# Design review: an antibody Fv against a DUF1064 protein

The target is a DUF1064 domain-containing protein from a marine sediment metagenome: MNKYGAVRTFSALCGRQFDSKAEMRRAEELALMEKGDLIMDLEYQVKFVLCAKPRITITVDFKYYDCEKRLKVHEDVKGILTRDFRTKMAWLEQLHGIQVILSGNQDKLWKGY

The starting Fv: VH: QVQLQESGAELVRPGASVKLSCKASGYTSRLLKINWVKQRPGQGLEWIGNISPRRDTVNYNQKFKDKATLTVDKSSNTAYIQLSSPTSEDSAVYYCTRLGSIAWYWGQGTTLTVSA VL: DIQLTQSPALMSASPGEKVTMTCSASSSVKAVYWYQQKPRSSPKPWIYLSSRLLSGVPARFSGSGSGTSYSLTISSMEAEDAATYYCQQIFNTPQTFGGGTKLELK

Structure prediction before any mutation:
Amino acid sequence: MNKYGAVRTFSALCGRQFDSKAEMRRAEELALMEKGDLIMDLEYQVKFVLCAKPRITITVDFKYYDCEKRLKVHEDVKGILTRDFRTKMAWLEQLHGIQVILSGNQDKLWKGY
Amino acid sequence: QVQLQESGAELVRPGASVKLSCKASGYTSRLLKINWVKQRPGQGLEWIGNISPRRDTVNYNQKFKDKATLTVDKSSNTAYIQLSSPTSEDSAVYYCTRLGSIAWYWGQGTTLTVSA
Amino acid sequence: DIQLTQSPALMSASPGEKVTMTCSASSSVKAVYWYQQKPRSSPKPWIYLSSRLLSGVPARFSGSGSGTSYSLTISSMEAEDAATYYCQQIFNTPQTFGGGTKLELK
Repeated sequence: MNKYGAVRTFSALCGRQFDSKAEMRRAEELALMEKGDLIMDLEYQVKFVLCAKPRITITVDFKYYDCEKRLKVHEDVKGILTRDFRTKMAWLEQLHGIQVILSGNQDKLWKGY
Repeated sequence: QVQLQESGAELVRPGASVKLSCKASGYTSRLLKINWVKQRPGQGLEWIGNISPRRDTVNYNQKFKDKATLTVDKSSNTAYIQLSSPTSEDSAVYYCTRLGSIAWYWGQGTTLTVSA
Repeated sequence: DIQLTQSPALMSASPGEKVTMTCSASSSVKAVYWYQQKPRSSPKPWIYLSSRLLSGVPARFSGSGSGTSYSLTISSMEAEDAATYYCQQIFNTPQTFGGGTKLELK
């Protein structure tokens, strides 16, 4: 269990470990979508440097190209959205124009960012 | 939501080439990767192959490589399967399918009957 | 080619009975889909990635398994569940389907 209480899980489908069941399940859905050509160039745990000194980074769970919309997507699965992560997402958008799409707890409407 | 509209039922003589179609419709859906599936009564389902307009690739089940030709018309969002030299063994329902997100959307099926 | 063998080919169940059907792969697969098909209709996606229910599928359905052995379970049979169920694998080429399990209401 990591520091946020999530259980690390292995996906045989993706051939790797994920920090939570929610992240793993989304990763498996994205792998399926890549198989069907809905997305391409799926990457995991994509790191961006926000500041060099002091060193501040954000790691986004997934990056891929959406073949229908013809645009890159940066996606992060969150059960708990910390203030620190909100700040880093806004910073990333300011620096690079990257808007992170939040996903996770499918049983609750996620309206905060 | 993507909908796949297949062409109407066909009755053909043995040997008369036939071409079946599958058109994506609904919202702004694109054709993307289209699979074709054959279902004979009592025989279950068989994957024929798929075609990816974006990758310009076609993959065939080896059983069907000399029977089926898959093509696509990108401008009309229509995929085709052409069956060469049909025999009674080609009498079946032919489905096209496309991944919507996590579920495969299926066309309604086209019944092909090859007369004896 | 990966052969998917479904068992039994035909079964009957009374309302309220637990139903379990299987899908065995000739070699390991990453996951299976399950489809429900009723007469004169195309197959409907029912379970994806072996265990995840599609939207609108009743909670009495479940899927499980890994590697070469997969199953679909109905915890309590209802009349509307009478149909033919197919498993499919898509991660190995050629994609393959099982032969189907026809489930009838007793």

The site centres on a helical stretch of the target, with Arg25, Glu28 and Glu29 followed by nonpolar Ala31, Leu32 and Met33, then Lys35 and Gly36. Loops contribute Leu13, Asp37, Leu38, Met40, Cys67 and Glu68, and a strand adds Arg70.

Numbering is sequential along each chain, and residues marked heavy-chain or light-chain belong to the antibody. All structures and binding outcomes here are computed predictions, with nothing measured experimentally.

## 1. Light-chain Arg52→Trp

Predicted affinity falls from the starting design when light-chain Arg52 becomes Trp. This CDR-L2 arginine forms salt bridges with target Glu28 and Glu29 and a hydrogen bond to the Arg25 backbone. Tryptophan gives these up and lies against target Lys21 and Arg25. Losing the charge pairing probably outweighs the polar contacts gained elsewhere, and the starting design remains the current lead.

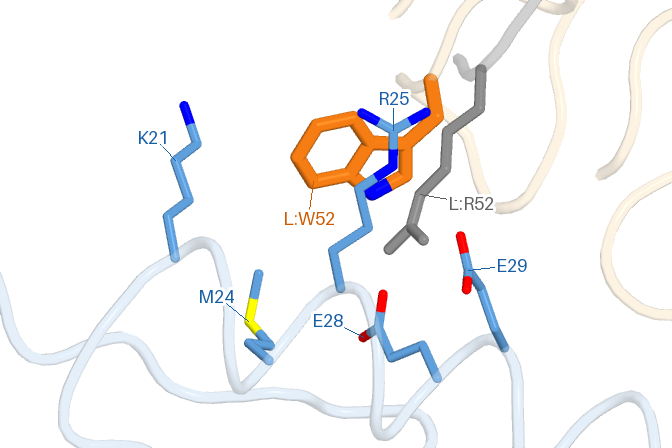
Light-chain Arg52→Trp near target Arg25, Glu28 and Glu29, with the old side chain gray, the new one orange and target residues blue. Dashes in these pictures mark polar contacts in a single prediction; the discussion ignores those that don't recur across predictions.

## 2. Heavy-chain Ser52→Ile; light-chain Lys30→Tyr and Tyr48→Ser

This mutant has far lower predicted affinity and is dropped. In the current lead, heavy-chain Ser52 hydrogen-bonds to target Asp37, light-chain Tyr48 does so to target Glu29, and light-chain Lys30 rests on target Leu13. Isoleucine lacks a hydroxyl and serine lacks tyrosine's reach, so those bonds may be lost. The mutant cannot be placed reliably on the target, however, leaving the cause uncertain.

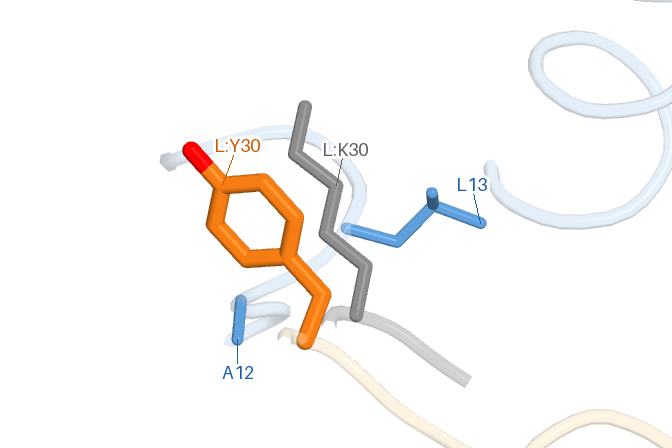
Light-chain Lys30→Tyr beside target Ala12 and Leu13.

## 3. Heavy-chain Leu32→Glu, Lys33→Arg and Leu99→Lys; light-chain Tyr48→Val

Predicted affinity falls sharply, and none of these replacements is kept. In the current lead, heavy-chain Leu32 meets target Leu38 and Glu68, while heavy-chain Leu99 covers target Leu32, Met33, Gly36 and Leu38. Charges plausibly suit this largely nonpolar surface poorly. The mutant also alters heavy-chain Lys33, which bonds to the target Lys35 backbone, and removes the light-chain Tyr48 hydroxyl. No dependable bound structure emerges to help separate these effects.

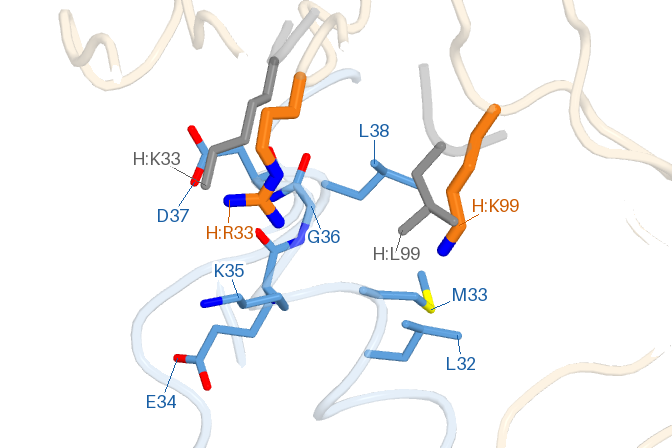
Heavy-chain Leu99→Lys and Lys33→Arg, overlaid on the earlier design's pose, along target Leu32 through Leu38.

## 4. Light-chain Phe91→Trp

With Trp at light-chain position 91, predicted affinity rises, and the mutant becomes the current lead. Phenylalanine in this CDR-L3 position touches target Leu13 and Lys35. Tryptophan keeps those partners and extends to Ala31 and Leu32, suggesting that its larger ring better covers the nonpolar patch between loop and helix.

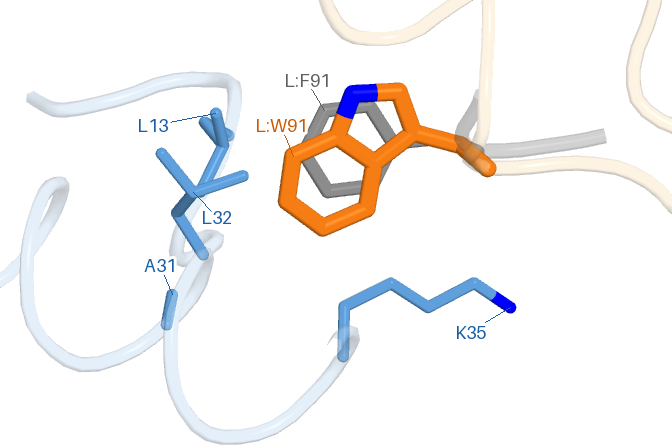
Light-chain Phe91→Trp among target Leu13, Ala31, Leu32 and Lys35.

## 5. Heavy-chain Ser29→Ala

This replacement leaves predicted affinity about the same and is not adopted here. Neither residue makes a consistent target contact from this CDR-H1 position, which fits the hydroxyl being dispensable.

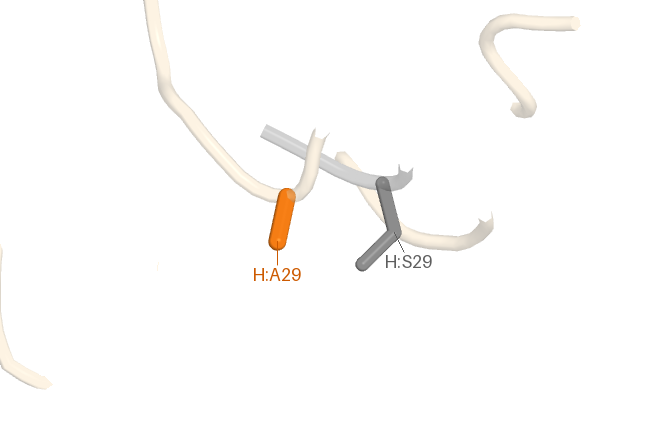
Heavy-chain Ser29→Ala, with no target residue near enough to draw.

## 6. Light-chain Leu49→Phe

Predicted affinity is far lower with Phe at light-chain position 49, so Leu stays. The CDR-L2 leucine sits against target Glu28, and phenylalanine additionally reaches Leu13 and Leu32. Although other contacts also appear, light-chain Tyr48 loses its hydrogen bond to target Glu29, and heavy-chain Leu99 and Ile102 lose their packing against target Leu38 and Leu32, respectively. The bulky ring may be unsettling the surrounding interface.

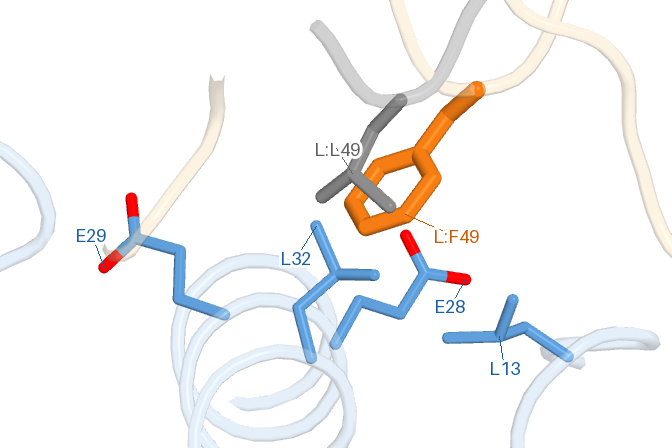
Light-chain Leu49→Phe with target Leu13, Glu28, Glu29 and Leu32.

## 7. Heavy-chain Arg55→Ser, Arg98→Lys and Gly100→Arg

Together these leave predicted affinity essentially unchanged, and the current lead stands. Heavy-chain Ser55 gives up the salt bridge to target Asp37, while heavy-chain Lys98 preserves the one to target Glu68. Heavy-chain Arg100, like the glycine, only grazes target Leu38. The lost bridge may matter little, or may be offset by heavy-chain Lys33 and Trp104 settling against target Gly36.

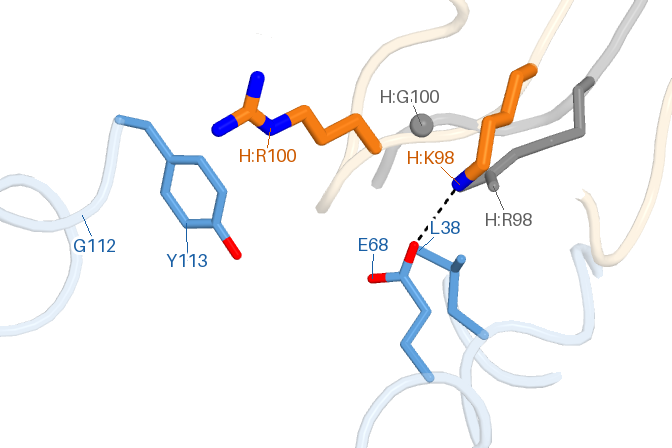
Heavy-chain Arg98→Lys and Gly100→Arg with target Leu38, Glu68, Gly112 and Tyr113.

## 8. Heavy-chain Ser29→Ala, Lys33→Leu and Ser101→Gly; light-chain Ile90→Val

Predicted affinity is higher, and all four replacements pass into the current lead. Heavy-chain Lys33 lies against target Asp37, whereas leucine covers Gly36 as well, perhaps fitting the exposed backbone there better. The other replaced residues make only glancing contact, and heavy-chain Leu99 loses its packing on target Leu32. Heavy-chain Ser29→Ala is neutral alone, but no single replacement can be credited with the gain.

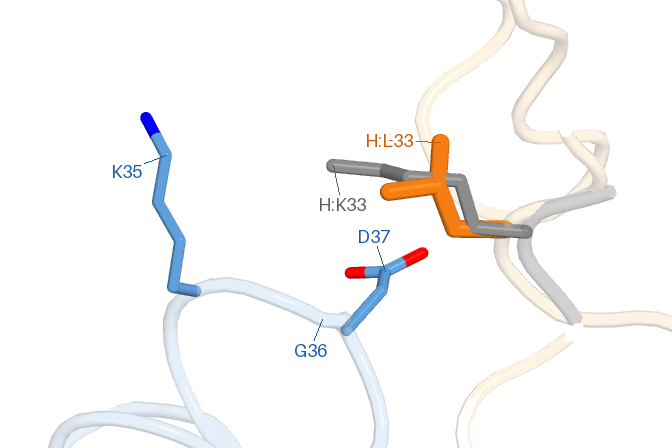
Heavy-chain Lys33→Leu beside target Lys35, Gly36 and Asp37.

## 9. Heavy-chain Thr28→Gly

Removing this side chain makes little difference to predicted affinity, and Thr is retained. Both residues merely brush target Glu68, so this CDR-H1 position appears peripheral.

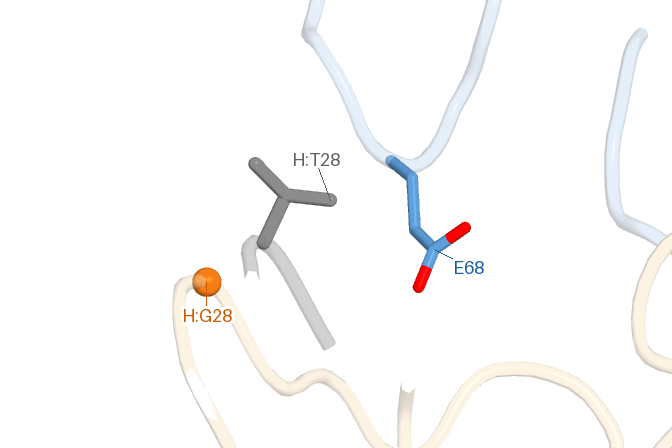
Heavy-chain Thr28→Gly near target Glu68.

## 10. Heavy-chain Arg55→Lys

Predicted affinity holds steady with Lys at heavy-chain position 55, leaving the current lead in place. The CDR-H2 arginine now simply rests against target Asp37, while lysine forms a salt bridge with it. As mutant 7 also suggests, a bridge from this position seems to add little.

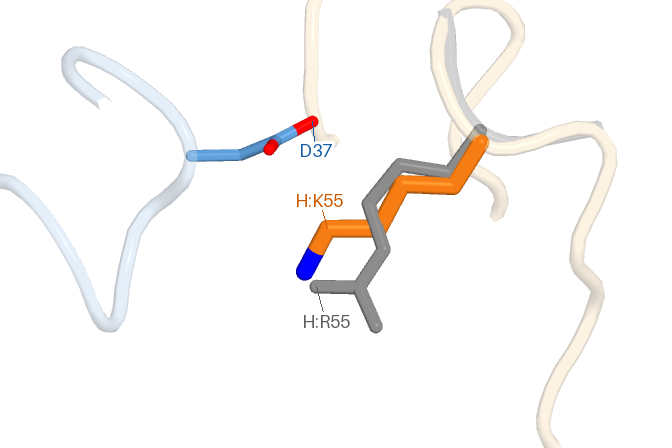
Heavy-chain Arg55→Lys next to target Asp37.

## 11. Heavy-chain Ile102→Val

The valine mutant roughly matches the current lead in predicted affinity and does not displace it. Both branched side chains reach target Glu29 and Leu32 from CDR-H3, so isoleucine's extra carbon appears unnecessary.

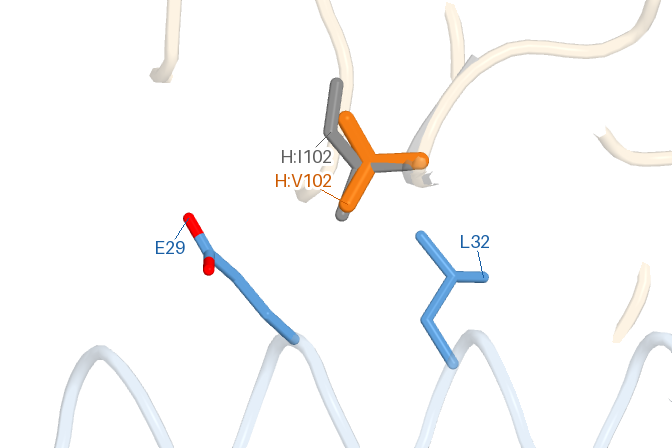
Heavy-chain Ile102→Val with target Glu29 and Leu32.

## 12. Light-chain Tyr48→His

Predicted affinity falls with histidine at this framework position, so Tyr is kept. Tyrosine both leans on target Glu29 and hydrogen-bonds to it, but histidine hardly reaches it, probably because it is shorter. Contacts shift elsewhere too, with heavy-chain Leu99 taking over from heavy-chain Ile102 against target Leu32.

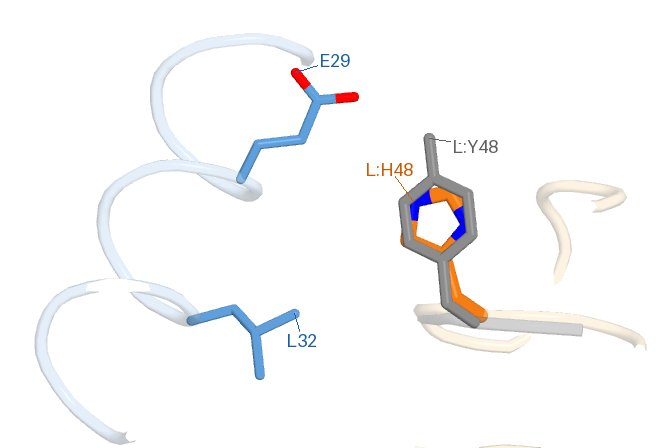
Light-chain Tyr48→His near target Glu29 and Leu32.

## 13. Heavy-chain Gly100→Ser; light-chain Tyr48→Phe, Leu49→Ile and Arg52→Asn

This combination has lower predicted affinity and is set aside. Light-chain Phe48 still touches target Glu29 but cannot hydrogen-bond to it. Light-chain Asn52 bonds to target Arg25 but lacks arginine's salt bridges to Glu28 and Glu29. Light-chain Ile49 trades target Glu29 for Leu13 and Leu32, and heavy-chain position 100 stays marginal.

Poorer pairing with the glutamates is a likely cause. However, light-chain Tyr33 also loses its packing on target Leu32, and light-chain Trp91 loses a backbone hydrogen bond with target Lys35.

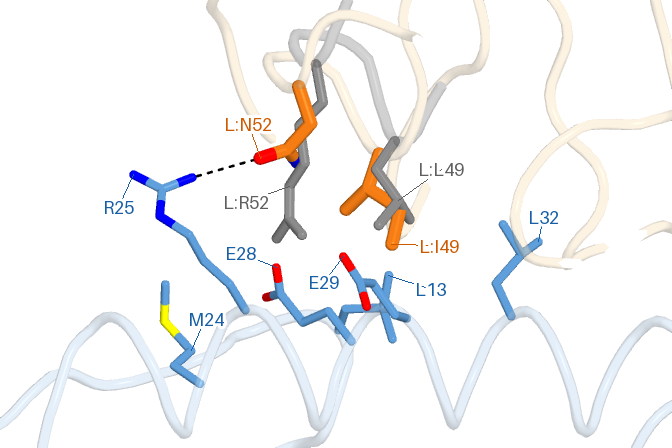
Light-chain Leu49→Ile and Arg52→Asn with target Leu13, Arg25, Glu28, Glu29 and Leu32.

## 14. Heavy-chain Leu32→Ser and Gly101→Leu; light-chain Arg52→Gln and Trp91→Leu

Predicted affinity falls steeply, and the current lead is unchanged. Light-chain Gln52 keeps only its packing against target Arg25, without the salt bridges. Light-chain Leu91 retains target Leu13 but lets go of Leu32 and Lys35. Heavy-chain Ser32 gives up leucine's close fit against target Leu38 and Cys67. Heavy-chain Leu101 gains packing on target Met33 and Trp110, apparently too little to offset losses across the site.

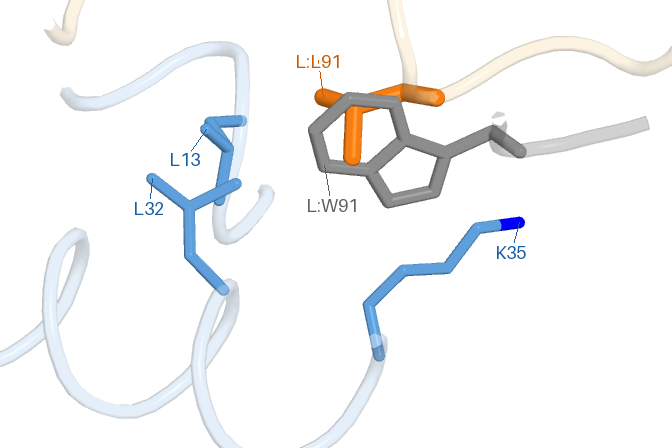
Light-chain Trp91→Leu among target Leu13, Leu32 and Lys35.

## 15. Heavy-chain Arg55→Lys and Ile102→Val; light-chain Ala31→Ser

With these three replacements predicted affinity rises, and all are carried forward. Heavy-chain Lys55 adds a salt bridge to target Asp37, while heavy-chain Val102 keeps target Glu29 but releases Leu32. Light-chain Ser31, like alanine, only skims target Leu13, and light-chain Trp91 regains contact with target Ala31.

Each heavy-chain replacement is neutral alone, so the gain may come from the serine or from the combination. The contacts do not settle which.

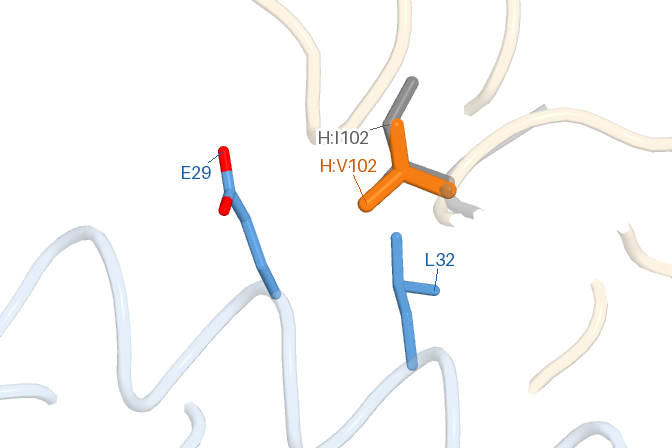
Heavy-chain Ile102→Val beside target Glu29 and Leu32.

## The resulting design

Mutant 15 is the best overall, with far higher predicted affinity than the start and a confidently modelled interface. It carries heavy-chain Ser29→Ala, Lys33→Leu, Arg55→Lys, Ser101→Gly and Ile102→Val, plus light-chain Ala31→Ser, Ile90→Val and Phe91→Trp.

Its sequence: VH: QVQLQESGAELVRPGASVKLSCKASGYTARLLLINWVKQRPGQGLEWIGNISPRKDTVNYNQKFKDKATLTVDKSSNTAYIQLSSPTSEDSAVYYCTRLGGVAWYWGQGTTLTVSA VL: DIQLTQSPALMSASPGEKVTMTCSASSSVKSVYWYQQKPRSSPKPWIYLSSRLLSGVPARFSGSGSGTSYSLTISSMEAEDAATYYCQQVWNTPQTFGGGTKLELK

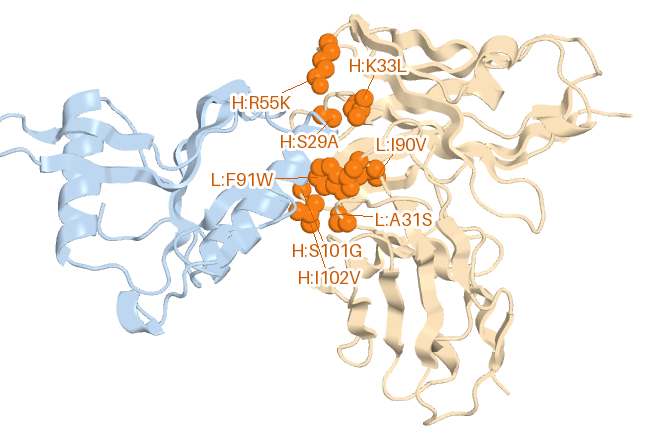
The final complex, with the target pale blue, the antibody pale orange and side chains that differ from the start as orange spheres.

## What this target wants

The clearest preferences lie in the light chain. Opposite target Glu28 and Glu29, the predictions favor the positive charge of light-chain Arg52 and the far-reaching hydroxyl of light-chain Tyr48. They favor a large aromatic, light-chain Trp91, over target Leu13, Ala31, Leu32 and Lys35, but the moderate size of leucine at light-chain position 49.

Heavy-chain preferences rest mainly on combined replacements and are less certain. The favored design puts nonpolar heavy-chain Leu32, Leu33 and Leu99 around target Met33, Gly36 and Leu38. Heavy-chain Ser52, Arg54 and Lys55 give target Asp37 polar partners, and either Arg or Lys at heavy-chain position 98 pairs with target Glu68. Heavy-chain positions 28, 29, 55 and 102 tolerate the single replacements tried.

The predictions argue against removing the charge at light-chain 52 or the hydroxyl at light-chain 48, shrinking light-chain 91, or putting phenylalanine at light-chain 49. More tentatively, they disfavor polar or charged side chains at heavy-chain 32 and 99.